Interviewer: What is the target, and where does the binder sit?

Designer: It is stage VI sporulation protein F from Eubacteriales, possibly just one domain. A helical minibinder of 92 residues lies against a largely hydrophobic site, formed mostly by helices and edged with charged residues.

Interviewer: The target sequence is MNNNQNHHNINQDPRLSNISPLKLKIIKEIASKSKGKSIEEMLPQIMQVNKELQARNISFSKEETALLMDIIEETLPPKDKAKFNMLKGFMK

The starting binder is SLAGLKANISPKLMIAAIIQAFRFMNRLGLPPERQIRMARNASRRLELVSLVVDLREARRRGVGGLEEVIEEAEEELREIQEEEEAEEAAEQ

Computed backbone of the complex, before any changes:
């Protein structure tokens, strides 16, 4: 009943209005294609997307990245928040 | 040993790791082969972080015999971080 919230309802957070529609589309496509896969299995998709971003001279800004991370963190249960926070400790 | 151990990685945590990888690859302007290595390191880091958190929780609940495998995972995390810091310093 509650197990399929479709965590993909990213468009419902009002803070997402500060992120370009193209970048939101990219995140939603990656989220959809990553279901049931590891990052290793997603490498061709990640590299193709990065190649397209570089060709258009588009990047995720520090501010956009931080905002997306905050939104994701707020939706995580406590155990996953611990993993998220440890992972954040490796960011520069 | 870490062999055979599986981390619980939620889809949201995986998406967060992918966004971090995009930010990192774009910030440094790396050539494609280096980007692939960075993406693979991100994948392994996410796995190790998730294992360390899960194993620490099991230890907290009273499961014995986990100290060596936790130390092993933490050591591998340190090795990945040191490798990336050394490469980043060499790019300066």
């Amino acid at each position: 009943m509650n197990n399929n919230q479709n965590h993909h309802n990213i468009n419902q957070d009002p803070r997402l209005s500060n992120i370009s529609p193209l970048k939101l589309k990219i995140i939603k496509e990656i989220a959809s294609k990553s279901k049931g896969k590891s990052i290793e299995e997603m490498l061709p998709q990640i590299m193709q997307v990065n190649k397209e971003l570089q060709a258009r001279n588009i990047s995720f800004s520090k501010e956009e990245t931080a905002l997306l991370m905050d939104i994701i963190e707020e939706t995580l249960p406590p155990k996953d928040k611990a993993k998220f926070n440890m992972l954040k400790g490796f960011m520069k | 040993s870490l062999a055979g151990l599986k981390a619980n990685i939620s889809p949201k945590l995986m998406i967060a790791a992918i966004i971090q990888a995009f930010r990192f690859m774009n910030r440094l302007g790396l050539p494609p082969e280096r980007q692939i290595r960075m993406a693979r390191n991100a994948s392994r880091r996410l796995e190790l972080v998730s294992l360390v958190v899960d194993l620490r929780e099991a230890r907290r609940r009273g499961v014995g015999g986990l100290e060596e495998v936790i130390e092993e995972a933490e050591e591998e995390l340190r090795e990945i971080q040191e490798e990336e810091e050394a490469e980043e310093a060499a790019e300066q």

What is the evidence?

Designer: Every structure and outcome here is computed, with nothing measured in a lab. Each variant is compared with the baseline, the best design so far.

Interviewer: Binder F24, in helix 1, has no steady contact. In the model, does F24R tighten or loosen the complex?

Designer: It tightens the modelled complex and is kept. Arginine only grazes target F90, so the contacts explain little.

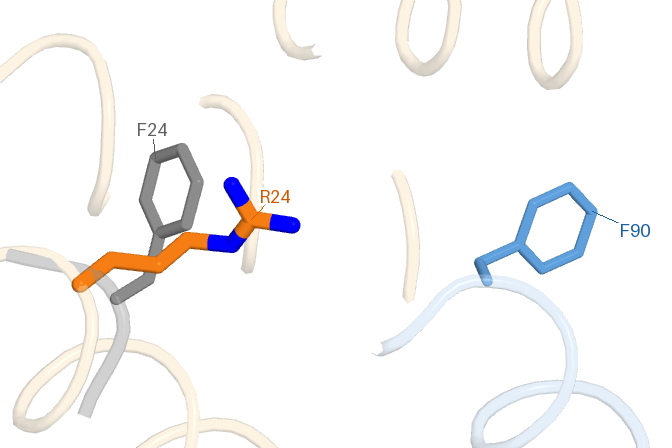
F24R near target F90, with the old side chain gray, the new one orange and target residues blue. Each close-up shows one of several predicted models, with close polar atoms joined by dashes; the text counts only contacts that most of the models share.

Interviewer: Binder M14 rests on target S34, K37, S38 and I39, while L46 in helix 2 brushes target I39 and L87. With M14F and L46E, is the predicted binder stronger or weaker?

Designer: Much weaker, with no reliable placement on the target. A rigid ring may fit poorly, or a charge may be unwelcome beside hydrophobic residues; the pair cannot be separated.

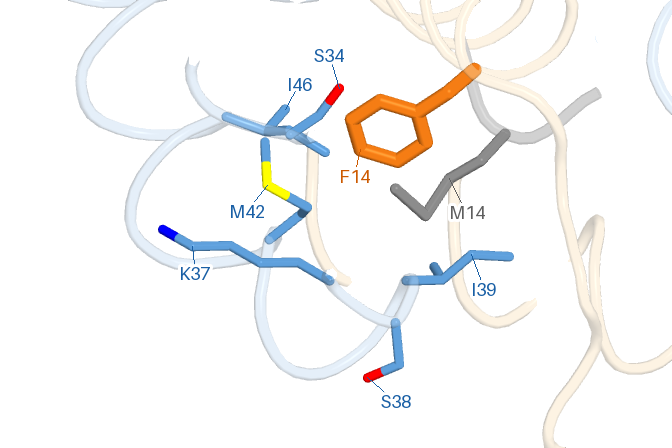
M14F with target S34, K37, S38 and I39.

Interviewer: Binder L13 leans on target K83 and F84. Sort L13F by prediction: stronger, weaker or no change.

Designer: No change. The ring also reaches target L76 and D80, but a hydrogen bond and a salt bridge vanish elsewhere, perhaps offsetting that.

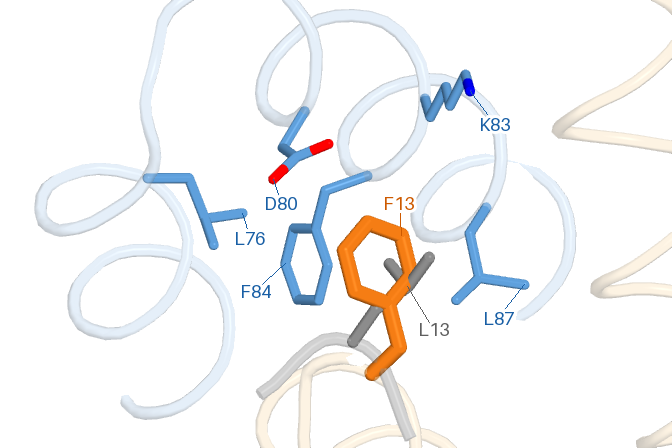
L13F with target L76, D80, K83 and F84.

Interviewer: In helix 2, R40 forms a salt bridge with target E40, and S50 touches target K83. Could R40Q with S50E boost binding?

Designer: No, predicted binding stays level. The bridge to target E40 goes and one to target K83 appears, plausibly an even trade.

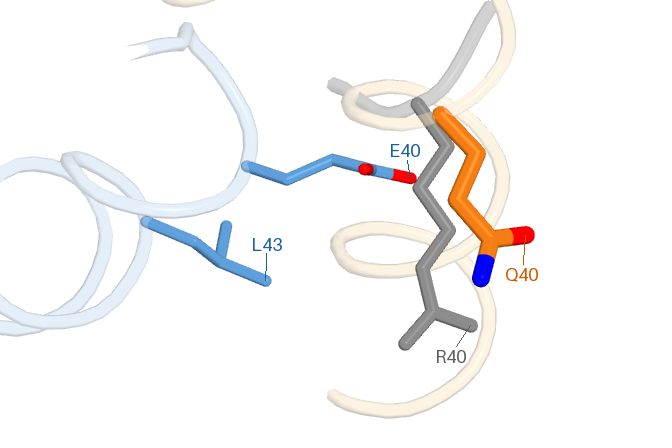
R40Q with target E40 and L43.

Interviewer: Binder loop residue L28 has no steady contact, and R45 in helix 2 lies against target L87 and F90. True or false: L28P with R45M would cost binding.

Designer: False; predicted binding improves, and both join the baseline. Proline skims target Q54, and methionine lies on target F90. An uncharged chain may suit that hydrophobic patch, and proline may stiffen the loop, but neither is isolated.

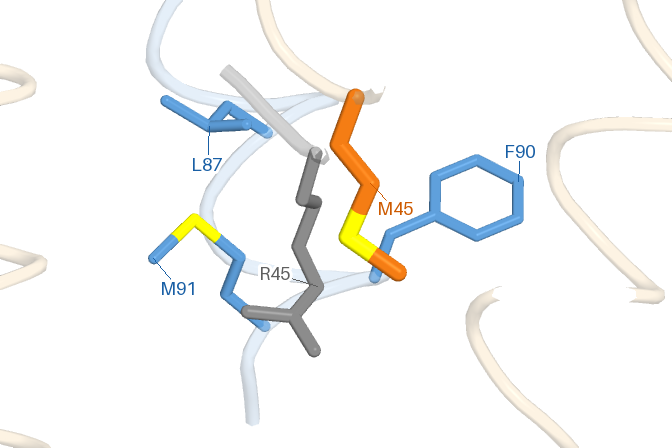
R45M with target L87, F90 and M91.

Interviewer: Binder A42, in helix 2, meets target I39 and M91. Does A42V tighten or loosen the modelled complex?

Designer: It loosens it. Valine keeps only target M91, and binder I18 loses target S34 and M42. Branching next to the backbone may sit awkwardly in this helix.

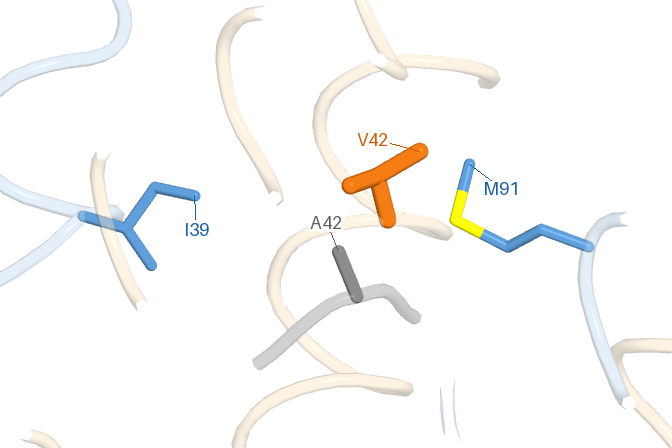
A42V with target I39 and M91.

Interviewer: Binder I18 nestles against target S34, S38, I39 and M42, and V52 against target M86. Do I18V and V52R predict a stronger or weaker binder?

Designer: Weaker. Valine shifts to target I30 and I46, while arginine stays on target M86. Less bulk at 18 or a charge beside methionine could be responsible.

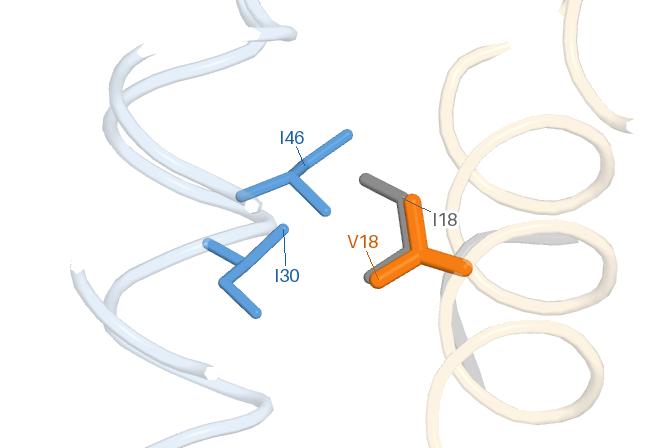
I18V with target I30 and I46, the old binder overlaid on the new pose.

Interviewer: Now I18Y, at that same spot, comes with V53I, whose valine touches target A82 and K83. Is the prediction stronger, weaker or unchanged?

Designer: Unchanged. Tyrosine trades the old partners for target I46, and isoleucine adds target M86. Losing the original contacts at 18 apparently need not hurt, though the isoleucine could be compensating.

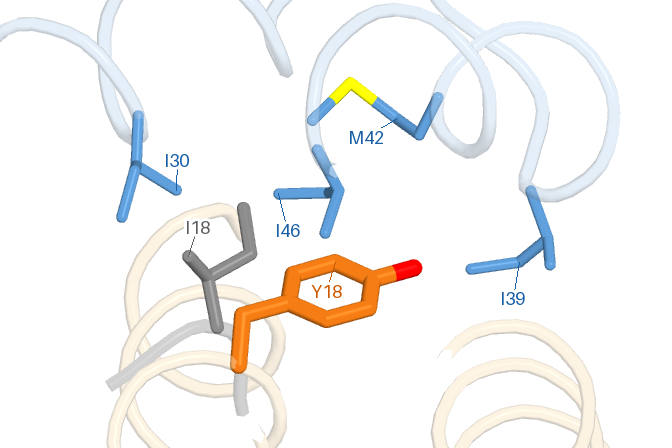
I18Y with target I30, I39, M42 and I46, the old binder overlaid on the new pose.

Interviewer: Binder K12, in helix 1, only brushes target T75, L76 and P77. Could K12E boost binding?

Designer: No, it is expected to stay level. Glutamate comes near the similarly charged target D80, but the position is probably too peripheral for that to matter.

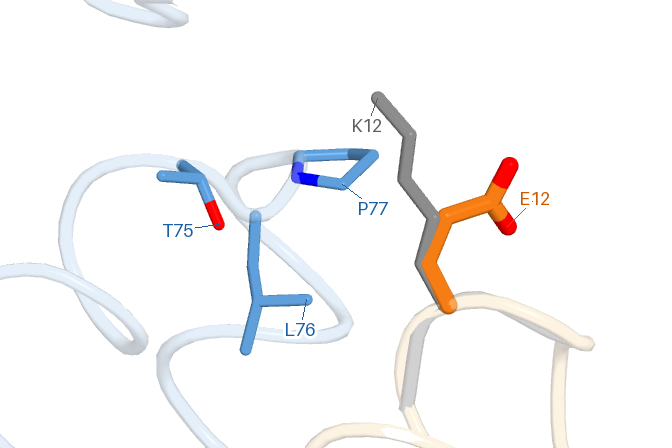
K12E with target T75, L76 and P77.

Interviewer: Binder L13 now touches target D80, K83 and F84. True or false: L13Y would cost binding.

Designer: False; predicted binding is retained. Tyrosine keeps the same partners. As with phenylalanine, there seems to be room for a ring but no reward.

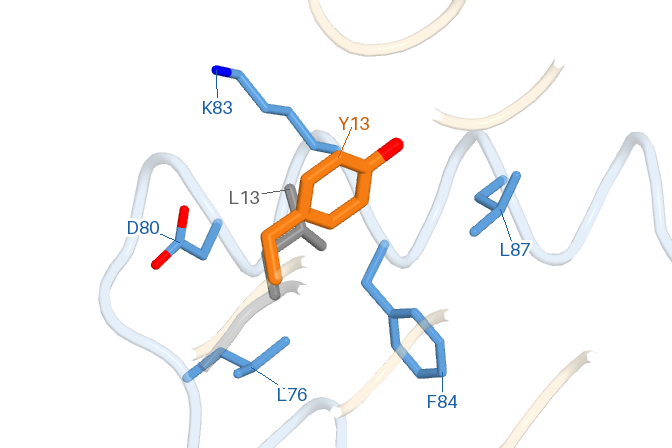
L13Y with target D80, K83 and F84.

Interviewer: Binder Q20, in helix 1, lies against target M69 and M91. Does Q20Y, together with K12E at the edge, tighten or loosen the modelled complex?

Designer: It loosens it greatly. Tyrosine keeps target M91 but loses M69, and glutamate touches target L76. Since K12E alone is neutral, Q20Y is the likelier cause, its ring perhaps too bulky here.

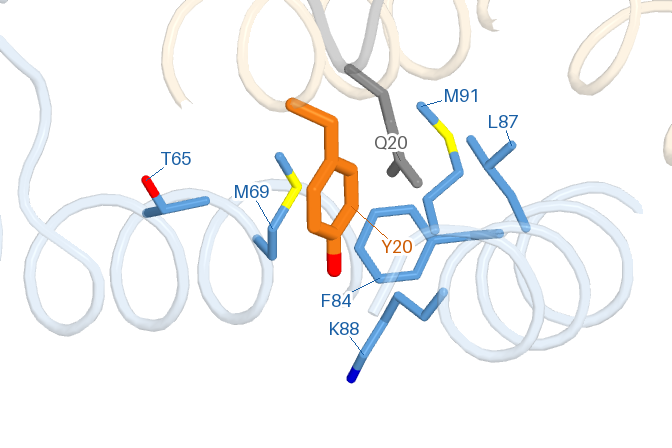
Q20Y with target M69, F84, L87 and M91.

Interviewer: Binder M14 now rests on target S38. R23, in helix 1, touches target T65 and M69 and hydrogen bonds to the backbone of target M91 and K92. With M14Q and R23L, is the predicted binder stronger or weaker?

Designer: Stronger, and both are carried forward. Glutamine skims target K37, S38 and I39, while leucine settles among target F60, T65, L68 and M69. That mostly hydrophobic pocket plausibly prefers leucine to a charge, though the gain belongs to the pair.

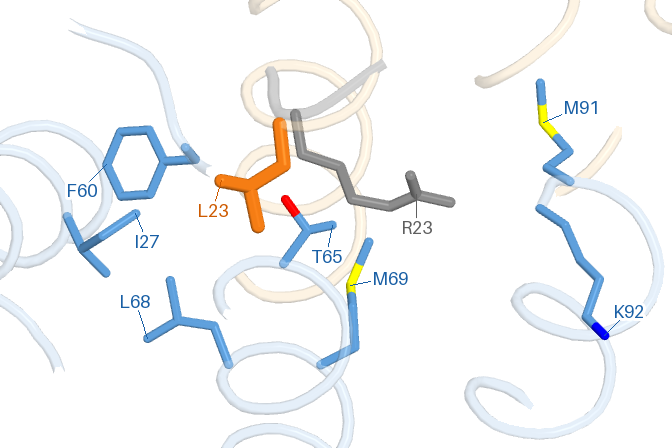
R23L with target F60, T65, L68 and M69.

Interviewer: In helix 2, Q35 touches target M47, and A42 touches target M91. Sort Q35A with A42E: stronger, weaker or no change.

Designer: No change is predicted. Alanine still reaches target M47, and glutamate contacts target I39 and M91. Size alone therefore seems not to explain valine's result at 42.

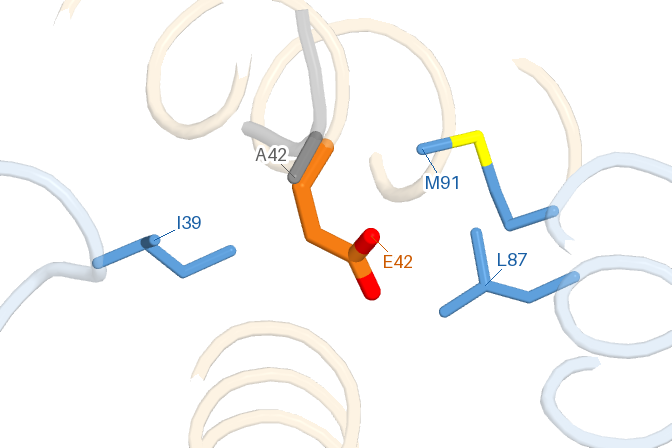
A42E with target I39, L87 and M91.

Interviewer: Also in helix 2, P32 meets target M47, and A39 meets target L43. Could P32F with A39V boost binding?

Designer: No, computed binding holds steady. Phenylalanine stays on target M47, and valine adds target I39 and E40. Losses elsewhere, including binder F22's backbone hydrogen bond to target N50, may cancel that.

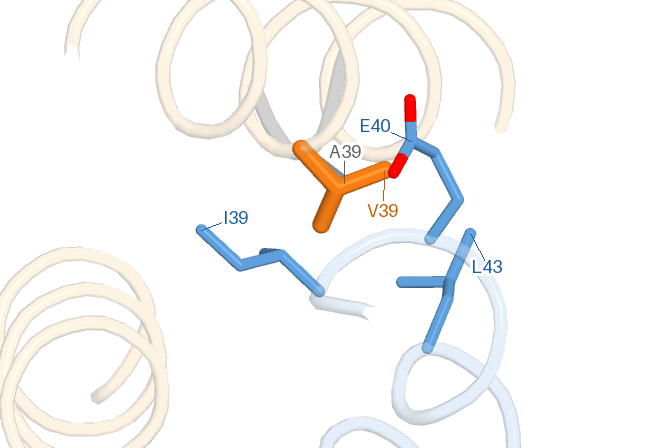
A39V with target I39, E40 and L43.

Interviewer: Binder K12 grazes target H7, L76 and P77, and A42 sits on target M91. True or false: K12R with A42L would cost binding.

Designer: False; it holds in the model. Arginine remains marginal, and leucine adds target L87. Leucine, like glutamate, suits helices better than valine, which may be why it is tolerated.

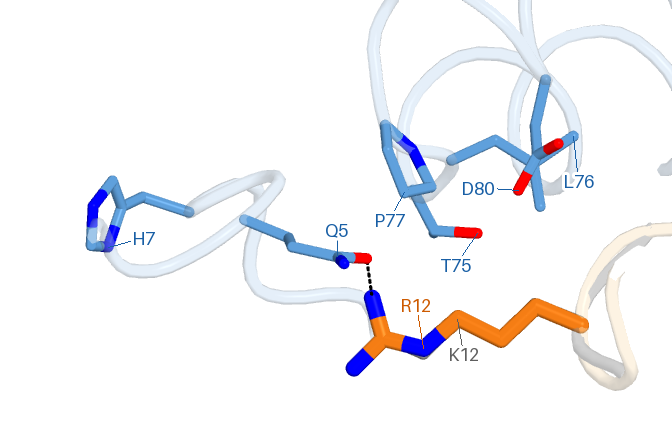
K12R with target H7, T75, L76 and P77.

Interviewer: Binder A17 lightly touches target I39, F84 and L87, and R78 in helix 3 brushes target F90. Do A17L and R78K tighten or loosen the complex?

Designer: Neither; the modelled complex holds about as well. Leucine rests on target I39, and lysine keeps the charge and the faint contact. Nearby packing seems to rearrange without net gain.

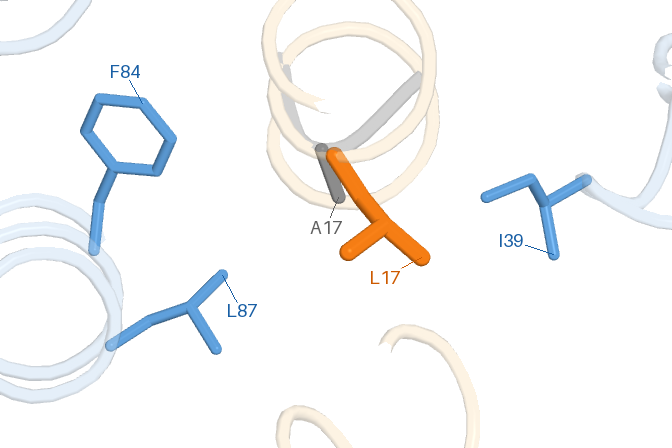
A17L with target I39, F84 and L87.

Interviewer: Binder F22, in helix 1, is surrounded by target I26, I27, I30, I46, V49, N50, L53 and F60, while L46 grazes target L87. Do F22L and L46N predict a stronger or weaker binder?

Designer: Neither; it is comparable. Leucine keeps target I30, I46 and V49 and the backbone hydrogen bond to target N50, and asparagine rests on target L87. A smaller hydrophobic side chain may suffice in this pocket.

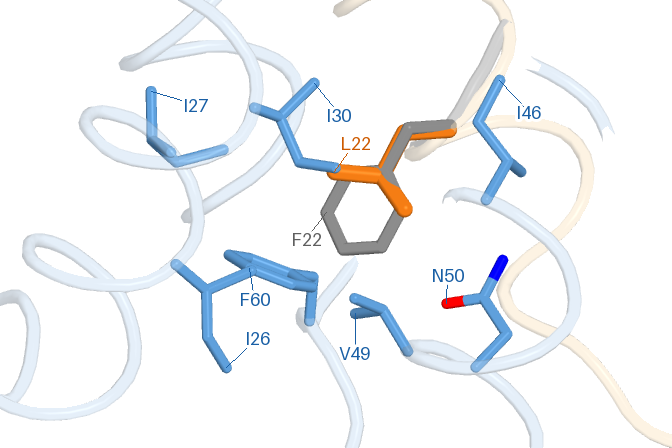
F22L with target I30, I46, V49, N50 and F60.

Interviewer: Binder R24 now lies on target M91. Is R24E predicted to be stronger, weaker or no change?

Designer: No change. Glutamate forms a salt bridge with target K92. Since either charge serves, the earlier gain may come from replacing phenylalanine with something polar.

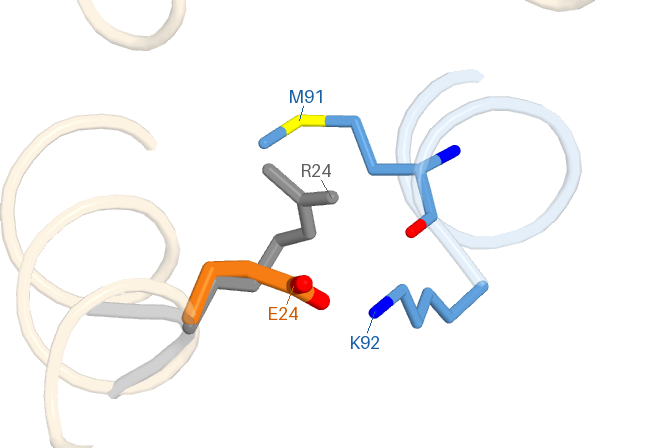
R24E with target M91 and K92.

Interviewer: Which design is best overall?

Designer: The one carrying M14Q, R23L, F24R, L28P and R45M. Its predicted binding is far better than at the start, and its modelled interface is confident.

Its sequence is SLAGLKANISPKLQIAAIIQAFLRMNRPGLPPERQIRMARNASRMLELVSLVVDLREARRRGVGGLEEVIEEAEEELREIQEEEEAEEAAEQ

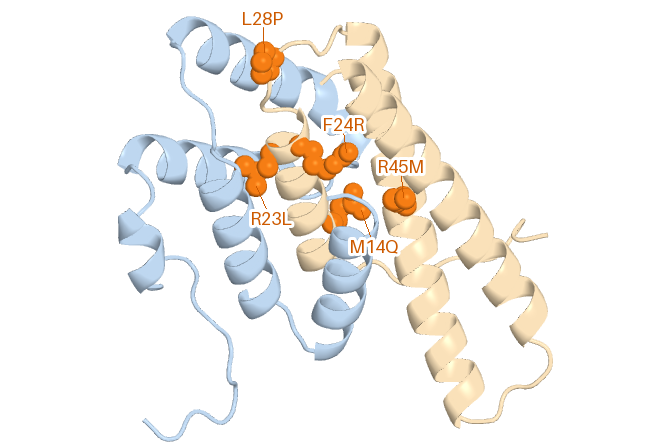
The final complex, target pale blue and binder pale orange, with changed side chains as orange spheres.

Interviewer: What does this target want from a binder?

Designer: The predictions favor a hydrophobic face on helix 1, with binder L13, I18, I19, F22 and L23 covering the site from target F84 to I30 and F60. In helix 2, binder M45 and V49 cover target M86, L87, F90 and M91. Leucine at 23 and methionine at 45 each replace arginine in an improved pair, suggesting that uncharged chains suit those patches.

Polar contacts complete the model: binder Q20 with the backbone of target M91, N26 with target N50, and D54 with target K83. Binder position 24 favors a charged residue over phenylalanine, while 12 accepts either charge.

The predictions disfavor valine at 42, probably tyrosine at 20, and the pairs M14F with L46E and I18V with V52R. Extra contacts or salt bridges alone often bring no predicted gain.